The target was a bacterial type II toxin-antitoxin system RelE/ParE family toxin.

Target sequence: MMRVLWSRRAQRDVRRILEFLRDRNPLAAVAVAESLVAAGNALARMPMRYPERGDGYREMVVSRYHYIVRYELLADPDDKKRLAVGILSVWHPAQDRL

Starting nanobody, numbered sequentially and not by an antibody scheme: QVQLVESGGGLVQAGGSLRLSCAASRRLLSLEAVAWFRQAPGKEREFVAKIDIDGGSTTYGDSVKGRFTISRDNAEYLVYLQMDSLKPEDTAVYYCAARSAYNTDPDGNVFDYWGQGTQVTVSS

All structures and binding outcomes described here were predicted in silico from a model's assessment of the interface, and none was measured.

The first variant, Arg26Tyr+Ser30Glu+Asp54Asn+Asn103Gly, was predicted to bind worse than the starting nanobody, which remained the running best. Binder positions 26 and 30 in CDR1 lost their respective salt bridge and hydrogen bond to target Glu72. In CDR2, Asp54 had formed salt bridges with target Arg9, Arg12 and Arg16, whereas the neutral asparagine only grazed Arg9. The nanobody shifted, and the backbone hydrogen bond at its position 103 moved from target Arg8 to Gln11. Lost charge pairing was a plausible cause, although no single substitution could be blamed.

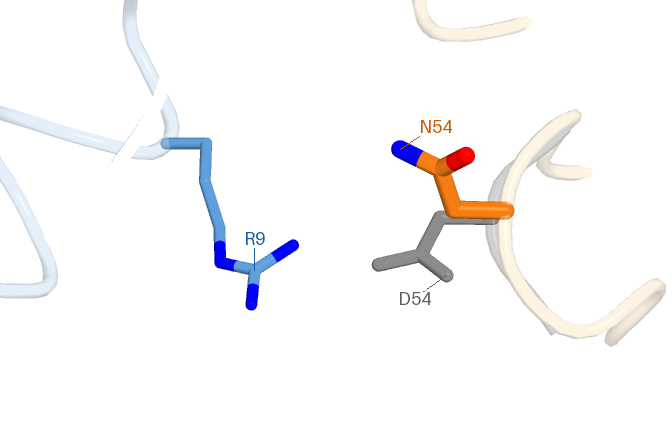
Asp54Asn near target Arg9, with the old binder laid onto the new pose, the old side chain in gray, the new one in orange and the target residue in blue. Only one of the repeated predictions is pictured each time, with dashes for its possible hydrogen bonds; the text counts only contacts that most of the models share.

Asp54His alone was also disfavored by the calculation. Histidine packed against target Arg9 and hydrogen-bonded to it, but did not replace the salt bridges of the aspartate. Arg9, Arg12 and Arg16 lay along one face of a target helix, a positive surface that probably suited a carboxylate better than a largely neutral ring.

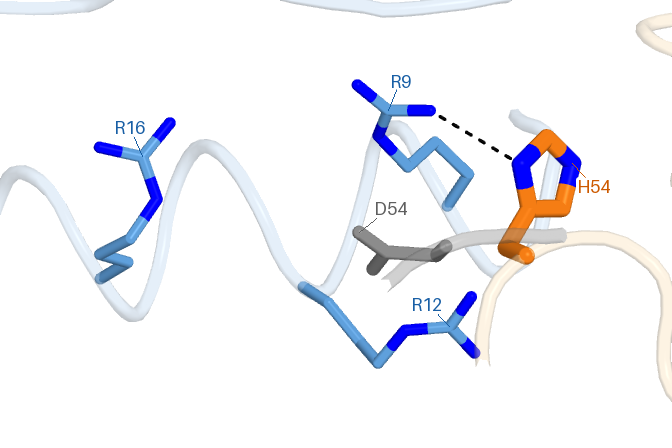
Asp54His beside target Arg9, Arg12 and Arg16.

Tyr102Asn, in CDR3, produced a large predicted loss. The tyrosine had rested against target Leu5, Trp6, Ser7, Leu74 and Gly86 and made a hydrogen bond to Glu72. With asparagine, the nanobody could not be placed reliably. A short polar side chain presumably could not cover this partly hydrophobic surface, which was formed mostly by strands.

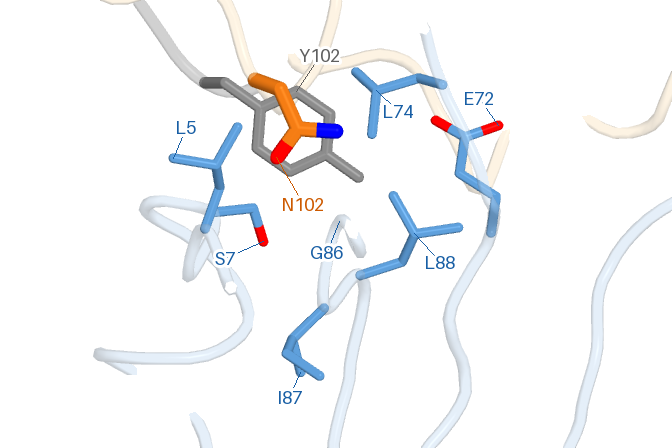
Tyr102Asn among target Leu5, Ser7, Glu72, Leu74 and Gly86.

Tyr102His+Pro106Tyr came out behind the running best in the prediction. His102 kept contact with target Ser7, Leu74 and Gly86 and reached Ile87 and Leu88, but gave up Leu5, Trp6 and the hydrogen bond to Glu72. Binder Pro106 had only brushed target Arg8, and its replacement found no lasting partner. Backbone hydrogen bonds from binder Ala101 and Asn103 to Arg8 also disappeared. The smaller, more polar ring may have seated the loop less well, although its effect was not isolated.

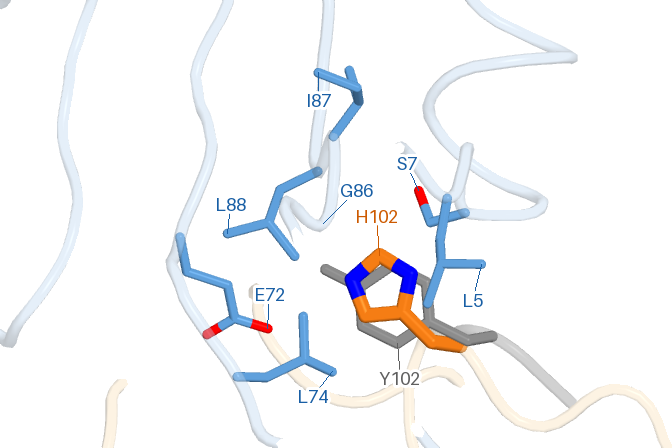
Tyr102His with target Ser7, Leu74, Gly86, Ile87 and Leu88.

Predicted binding was much weaker for Ser30Phe+Glu32Tyr. Binder Ser30 had hydrogen-bonded to target Glu72, while Glu32 had lain against target Arg8 and formed a salt bridge with Arg12. The variant yielded no dependable binding geometry, so the cost of added bulk in CDR1 could not be separated from that of removing a negative charge.

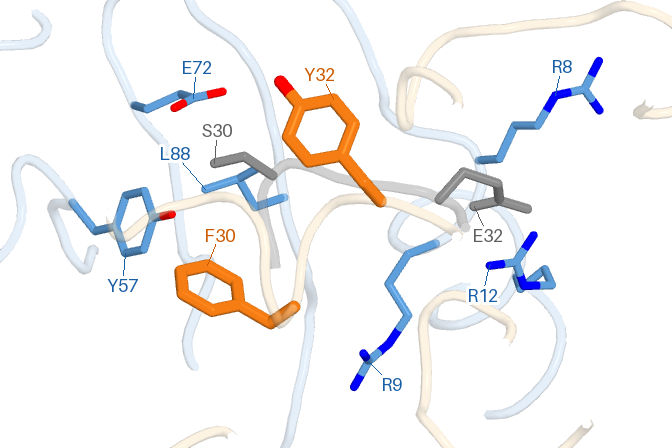
Ser30Phe+Glu32Tyr laid onto the earlier design's pose, near target Arg8, Arg12 and Glu72.

Tyr102Phe left predicted binding essentially unchanged and was not carried forward. Phenylalanine lost the hydrogen bond to target Glu72 but preserved the packing of the tyrosine and extended it to Glu72, Ile87 and Leu88. Among other rearrangements, binder Glu32 switched its salt bridge from target Arg12 to Arg8, and binder Ala101 lost its backbone bond to Arg8. Set against the asparagine result, this suggested that the aromatic ring mattered more than its hydroxyl group.

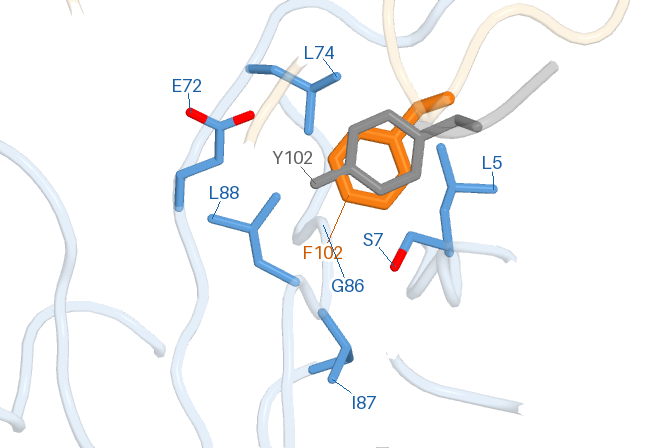
Tyr102Phe surrounded by target Leu5, Glu72, Leu74, Ile87 and Leu88.

The calculation strongly disfavored Asp54Gly+Asn103Leu. Glycine removed the carboxylate that had paired with target Arg9, Arg12 and Arg16, and leucine replaced a residue whose backbone had bonded to target Arg8. No reliable complex emerged. The loss of charge fitted the Asp54His result, but Asn103Leu may also have contributed.

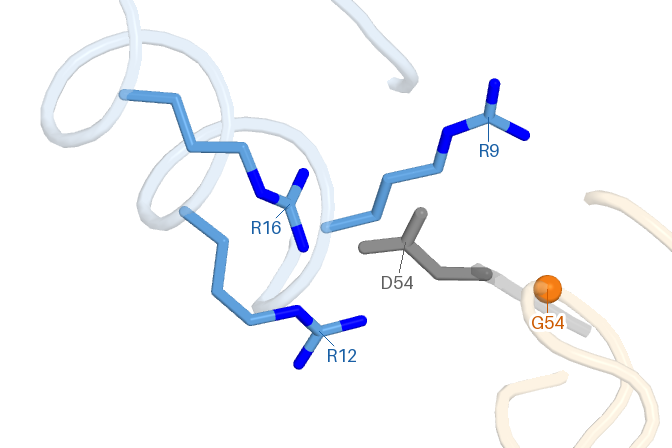
Asp54Gly with target Arg9, Arg12 and Arg16.

Asp54His+Tyr102Ser was predicted to bind far worse than the running best, still the starting nanobody. The variant lacked both the acid facing the target helix and the ring lying on the strands, and its position on the target was left uncertain. The result was consistent with the earlier losses from removing either feature separately.

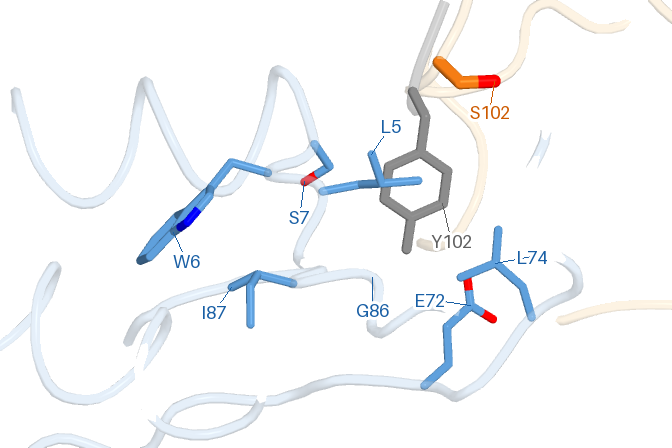
Tyr102Ser laid onto the earlier design's pose, among target Leu5, Trp6, Ser7, Glu72 and Leu74.

Leu29Glu gave a predicted gain and became the running best. This CDR1 leucine had touched target Leu88, whereas the glutamate lay against target Tyr57 and Arg70 and formed a salt bridge with the latter. The gain probably arose from placing a negative charge within reach of a basic side chain with which leucine could not pair.

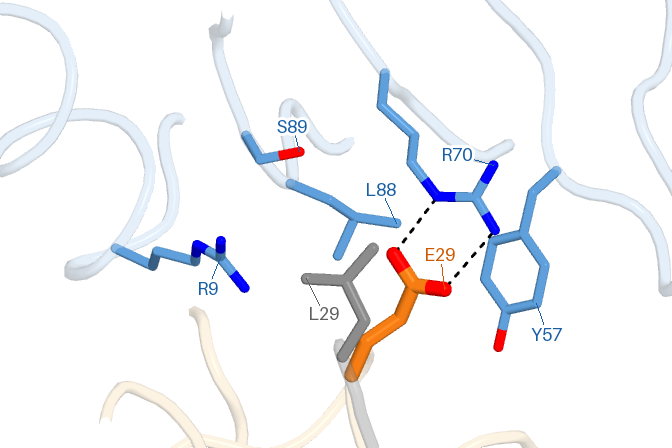
Leu29Glu near target Tyr57, Arg70, Leu88 and Ser89.

On this background, Thr104Ile weakened predicted binding and was discarded. The backbone of binder Thr104 had hydrogen-bonded to target Arg8, but isoleucine instead made contact with target Pro77. The new nonpolar contact apparently did not compensate for the altered seating of CDR3, a reminder that a side-chain substitution can disturb a bond made by the main chain.

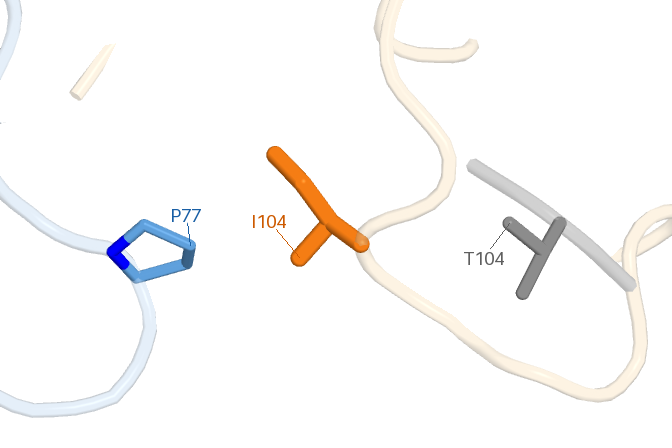
Thr104Ile beside target Pro77, with the old binder laid onto the new pose.

Arg27Ile+Ala101Gly came out ahead in the prediction, and both substitutions joined Leu29Glu in the running best. Binder Arg27 had formed a salt bridge with target Asp55 and contacted Tyr57, but it had also lain close to the like charge of target Arg70. Isoleucine kept only the packing against Tyr57, while Gly101 retained the main-chain hydrogen bond to target Arg8. New hydrogen bonds linked binder Glu29 to target Ser89, and binder Arg26 and Tyr77 to the backbones of target Leu73 and Asp55, respectively, although Glu29 lost some packing and binder Ser30 lost a bond to Tyr57. Relief of repulsion and a more accommodating CDR3 backbone were both possible explanations, and neither was isolated.

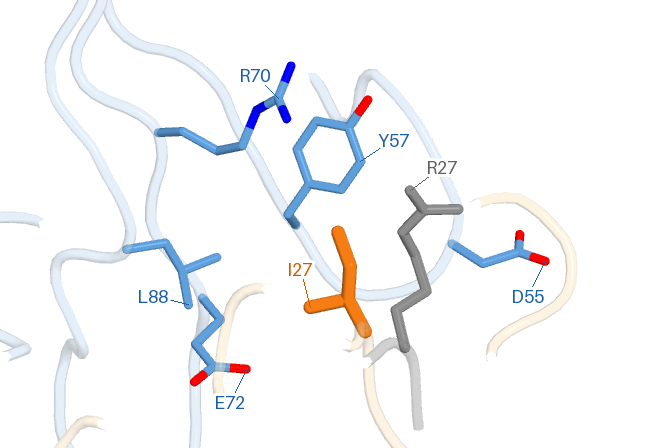
Arg27Ile with target Asp55, Tyr57 and Arg70.

A large predicted loss followed from Ser30Asp+Glu32Ser+Tyr102Arg+Asn103Glu, for which no trustworthy pose was found. Binder Ser30 had been only marginally in contact, but Glu32 had paired with target Arg12, Tyr102 had covered the surface around target Leu5 and Leu74, and the Asn103 backbone had bonded to target Arg8. Exchanging the ring for a flexible cation was a likely contributor, given the earlier results at position 102, though the other substitutions could have added to the loss.

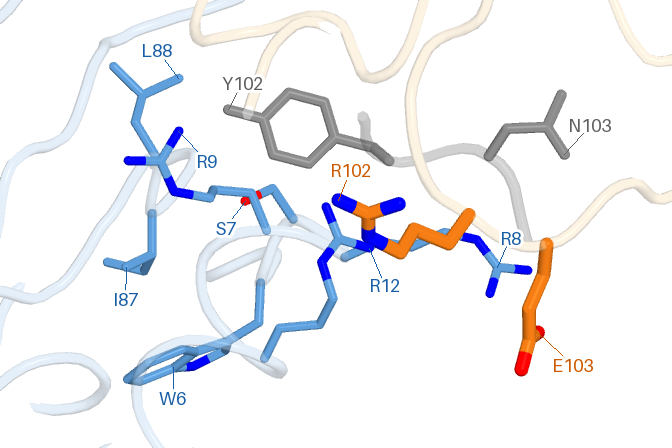
Tyr102Arg+Asn103Glu laid onto the earlier design's pose, near target Trp6, Ser7, Arg8 and Arg12.

Gly101Ser was strongly disfavored by the calculation. Serine preserved the main-chain bond to target Arg8 and added contact with target Ser7. Elsewhere, however, binder Glu29, Tyr77 and Thr104 lost their hydrogen bonds to target Ser89, Asp55 and Arg8, respectively. Because both alanine and glycine had been accommodated, the added hydroxyl may have fitted poorly where the two backbones met, but the contacts did not fully explain the size of the loss.

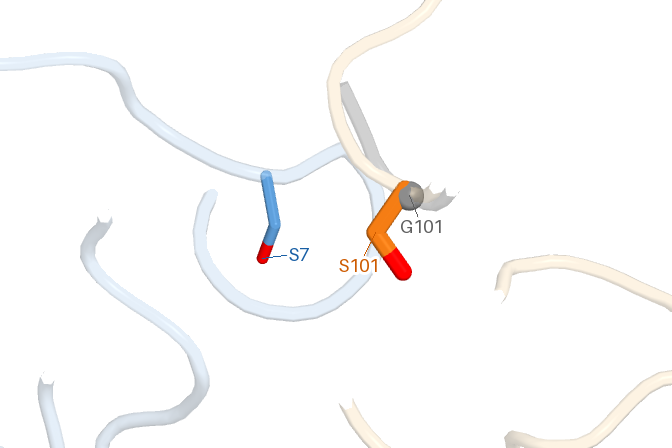
Gly101Ser next to target Ser7.

Asp54Glu+Asp105Tyr came out about level with the running best in the prediction and was not retained. Glu54 maintained the salt bridges to target Arg9, Arg12 and Arg16 and, like the aspartate, lay near the negative charge of target Asp13. It no longer packed against Arg12, and binder Tyr77 lost its packing with target Asp55. Position 105 bonded to target Arg8 through its backbone with either side chain. Both substitutions thus seemed to preserve the main role of their positions.

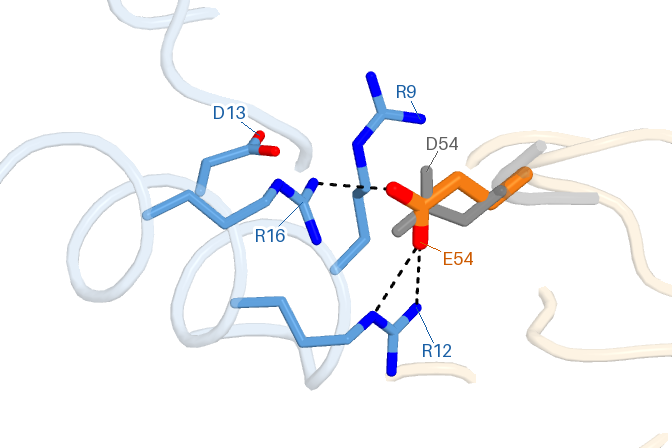
Asp54Glu facing target Arg9, Arg12, Asp13 and Arg16.

Glu29Tyr was predicted to bind worse. The tyrosine rested on target Tyr57 and Leu88 but forfeited the salt bridge to Arg70 and the hydrogen bond to Ser89, and binder Arg26, Tyr77 and Thr104 also lost hydrogen bonds. Glutamate had now been favored over both leucine and tyrosine, suggesting that this site rewarded charge complementarity more than packing alone.

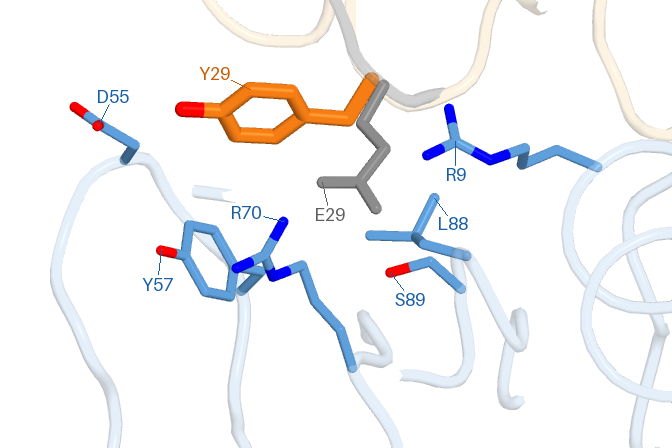
Glu29Tyr among target Tyr57, Arg70, Leu88 and Ser89.

Asp54Asn, made alone, fell far behind the running best in the prediction. Asparagine touched target Arg9 and hydrogen-bonded to it, but the salt bridges to Arg9, Arg12 and Arg16 were gone. Binder Tyr77 also lost its packing with target Asp55, and Thr104 its bond to target Arg8. Since the amide is nearly the same size and shape as the acid, this was the clearest indication that position 54 depended on negative charge.

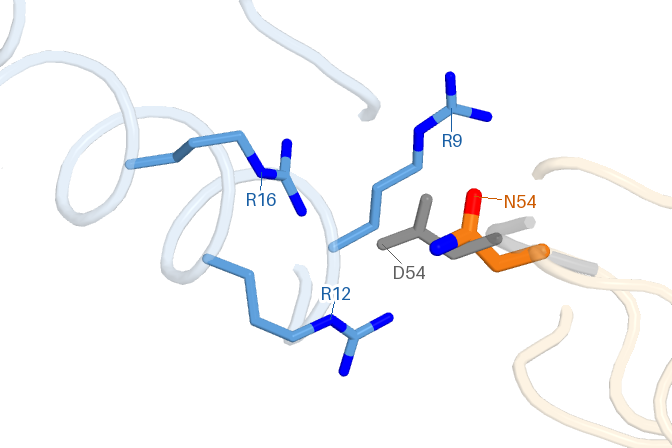
Asp54Asn beside target Arg9, Arg12 and Arg16.

Asp54Glu+Arg99Glu+Ser100Asp+Phe111Leu was favored by the calculation and became the running best. Binder Arg99 had placed a positive charge near target Arg8, and glutamate turned that encounter into a salt bridge. Position 100, previously without a stable contact, now lightly touched Arg8, Glu54 kept the salt bridges to the helix, and position 111 had no persistent partner before or after. Binder Gln1 and Ile27 gained packing with target Lys80 and Leu88, respectively, while binder Arg26 lost its bonds to target Glu72 and Leu73, and Thr104 its bond to Arg8. Charge reversal at position 99 was a plausible source of the gain, but it was never tested alone.

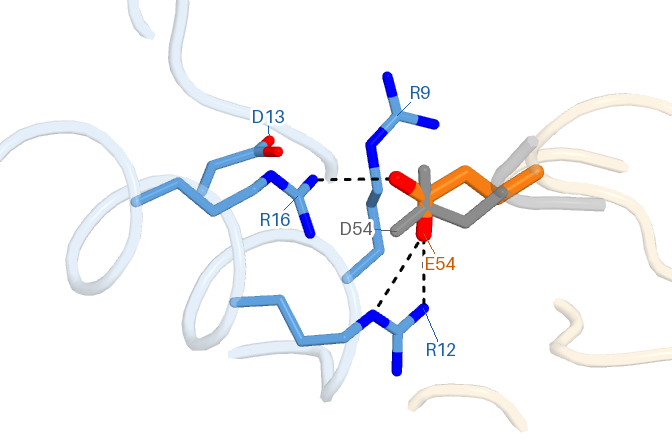
Asp54Glu with target Arg9, Arg12, Asp13 and Arg16.

The best design overall therefore carried Arg27Ile+Leu29Glu+Asp54Glu+Arg99Glu+Ser100Asp+Ala101Gly+Phe111Leu. Its interface was modelled with confidence, and it was predicted to bind far better than the starting nanobody.

Final sequence: QVQLVESGGGLVQAGGSLRLSCAASRILESLEAVAWFRQAPGKEREFVAKIDIEGGSTTYGDSVKGRFTISRDNAEYLVYLQMDSLKPEDTAVYYCAAEDGYNTDPDGNVLDYWGQGTQVTVSS

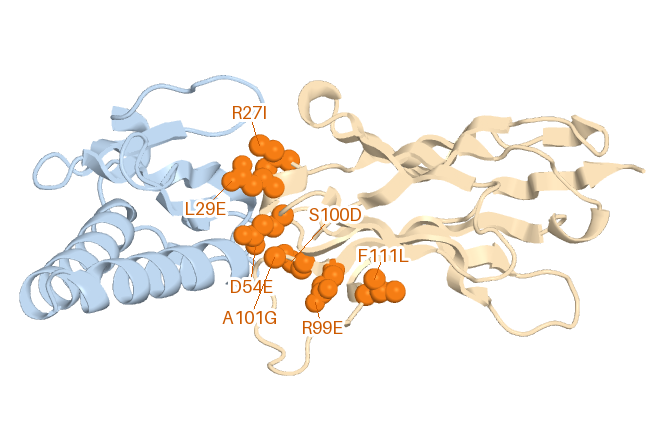
The whole final complex, with the target in pale blue, the binder in pale orange and the side chains that differ from the start as orange spheres.

Taken together, the predictions favored a binder that met the target's arginines with acidic side chains: aspartate or glutamate at position 54 for Arg9, Arg12 and Arg16, and glutamate at position 29 for Arg70. Binder Glu32 and Glu99 extended this pattern to target Arg12 and Arg8, although their support came only from combined substitutions. The predictions also favored tyrosine or phenylalanine at position 102, lying across target Leu5, Trp6, Leu74 and Gly86. Glycine at position 101, bonded to the backbone of target Arg8, and isoleucine at position 27, against target Tyr57 and Leu88, were favored as a pair. The changes to avoid, according to the calculations, were removing the negative charge at position 29 or 54, placing a small polar or charged residue at 102, and introducing serine at 101 or isoleucine at 104.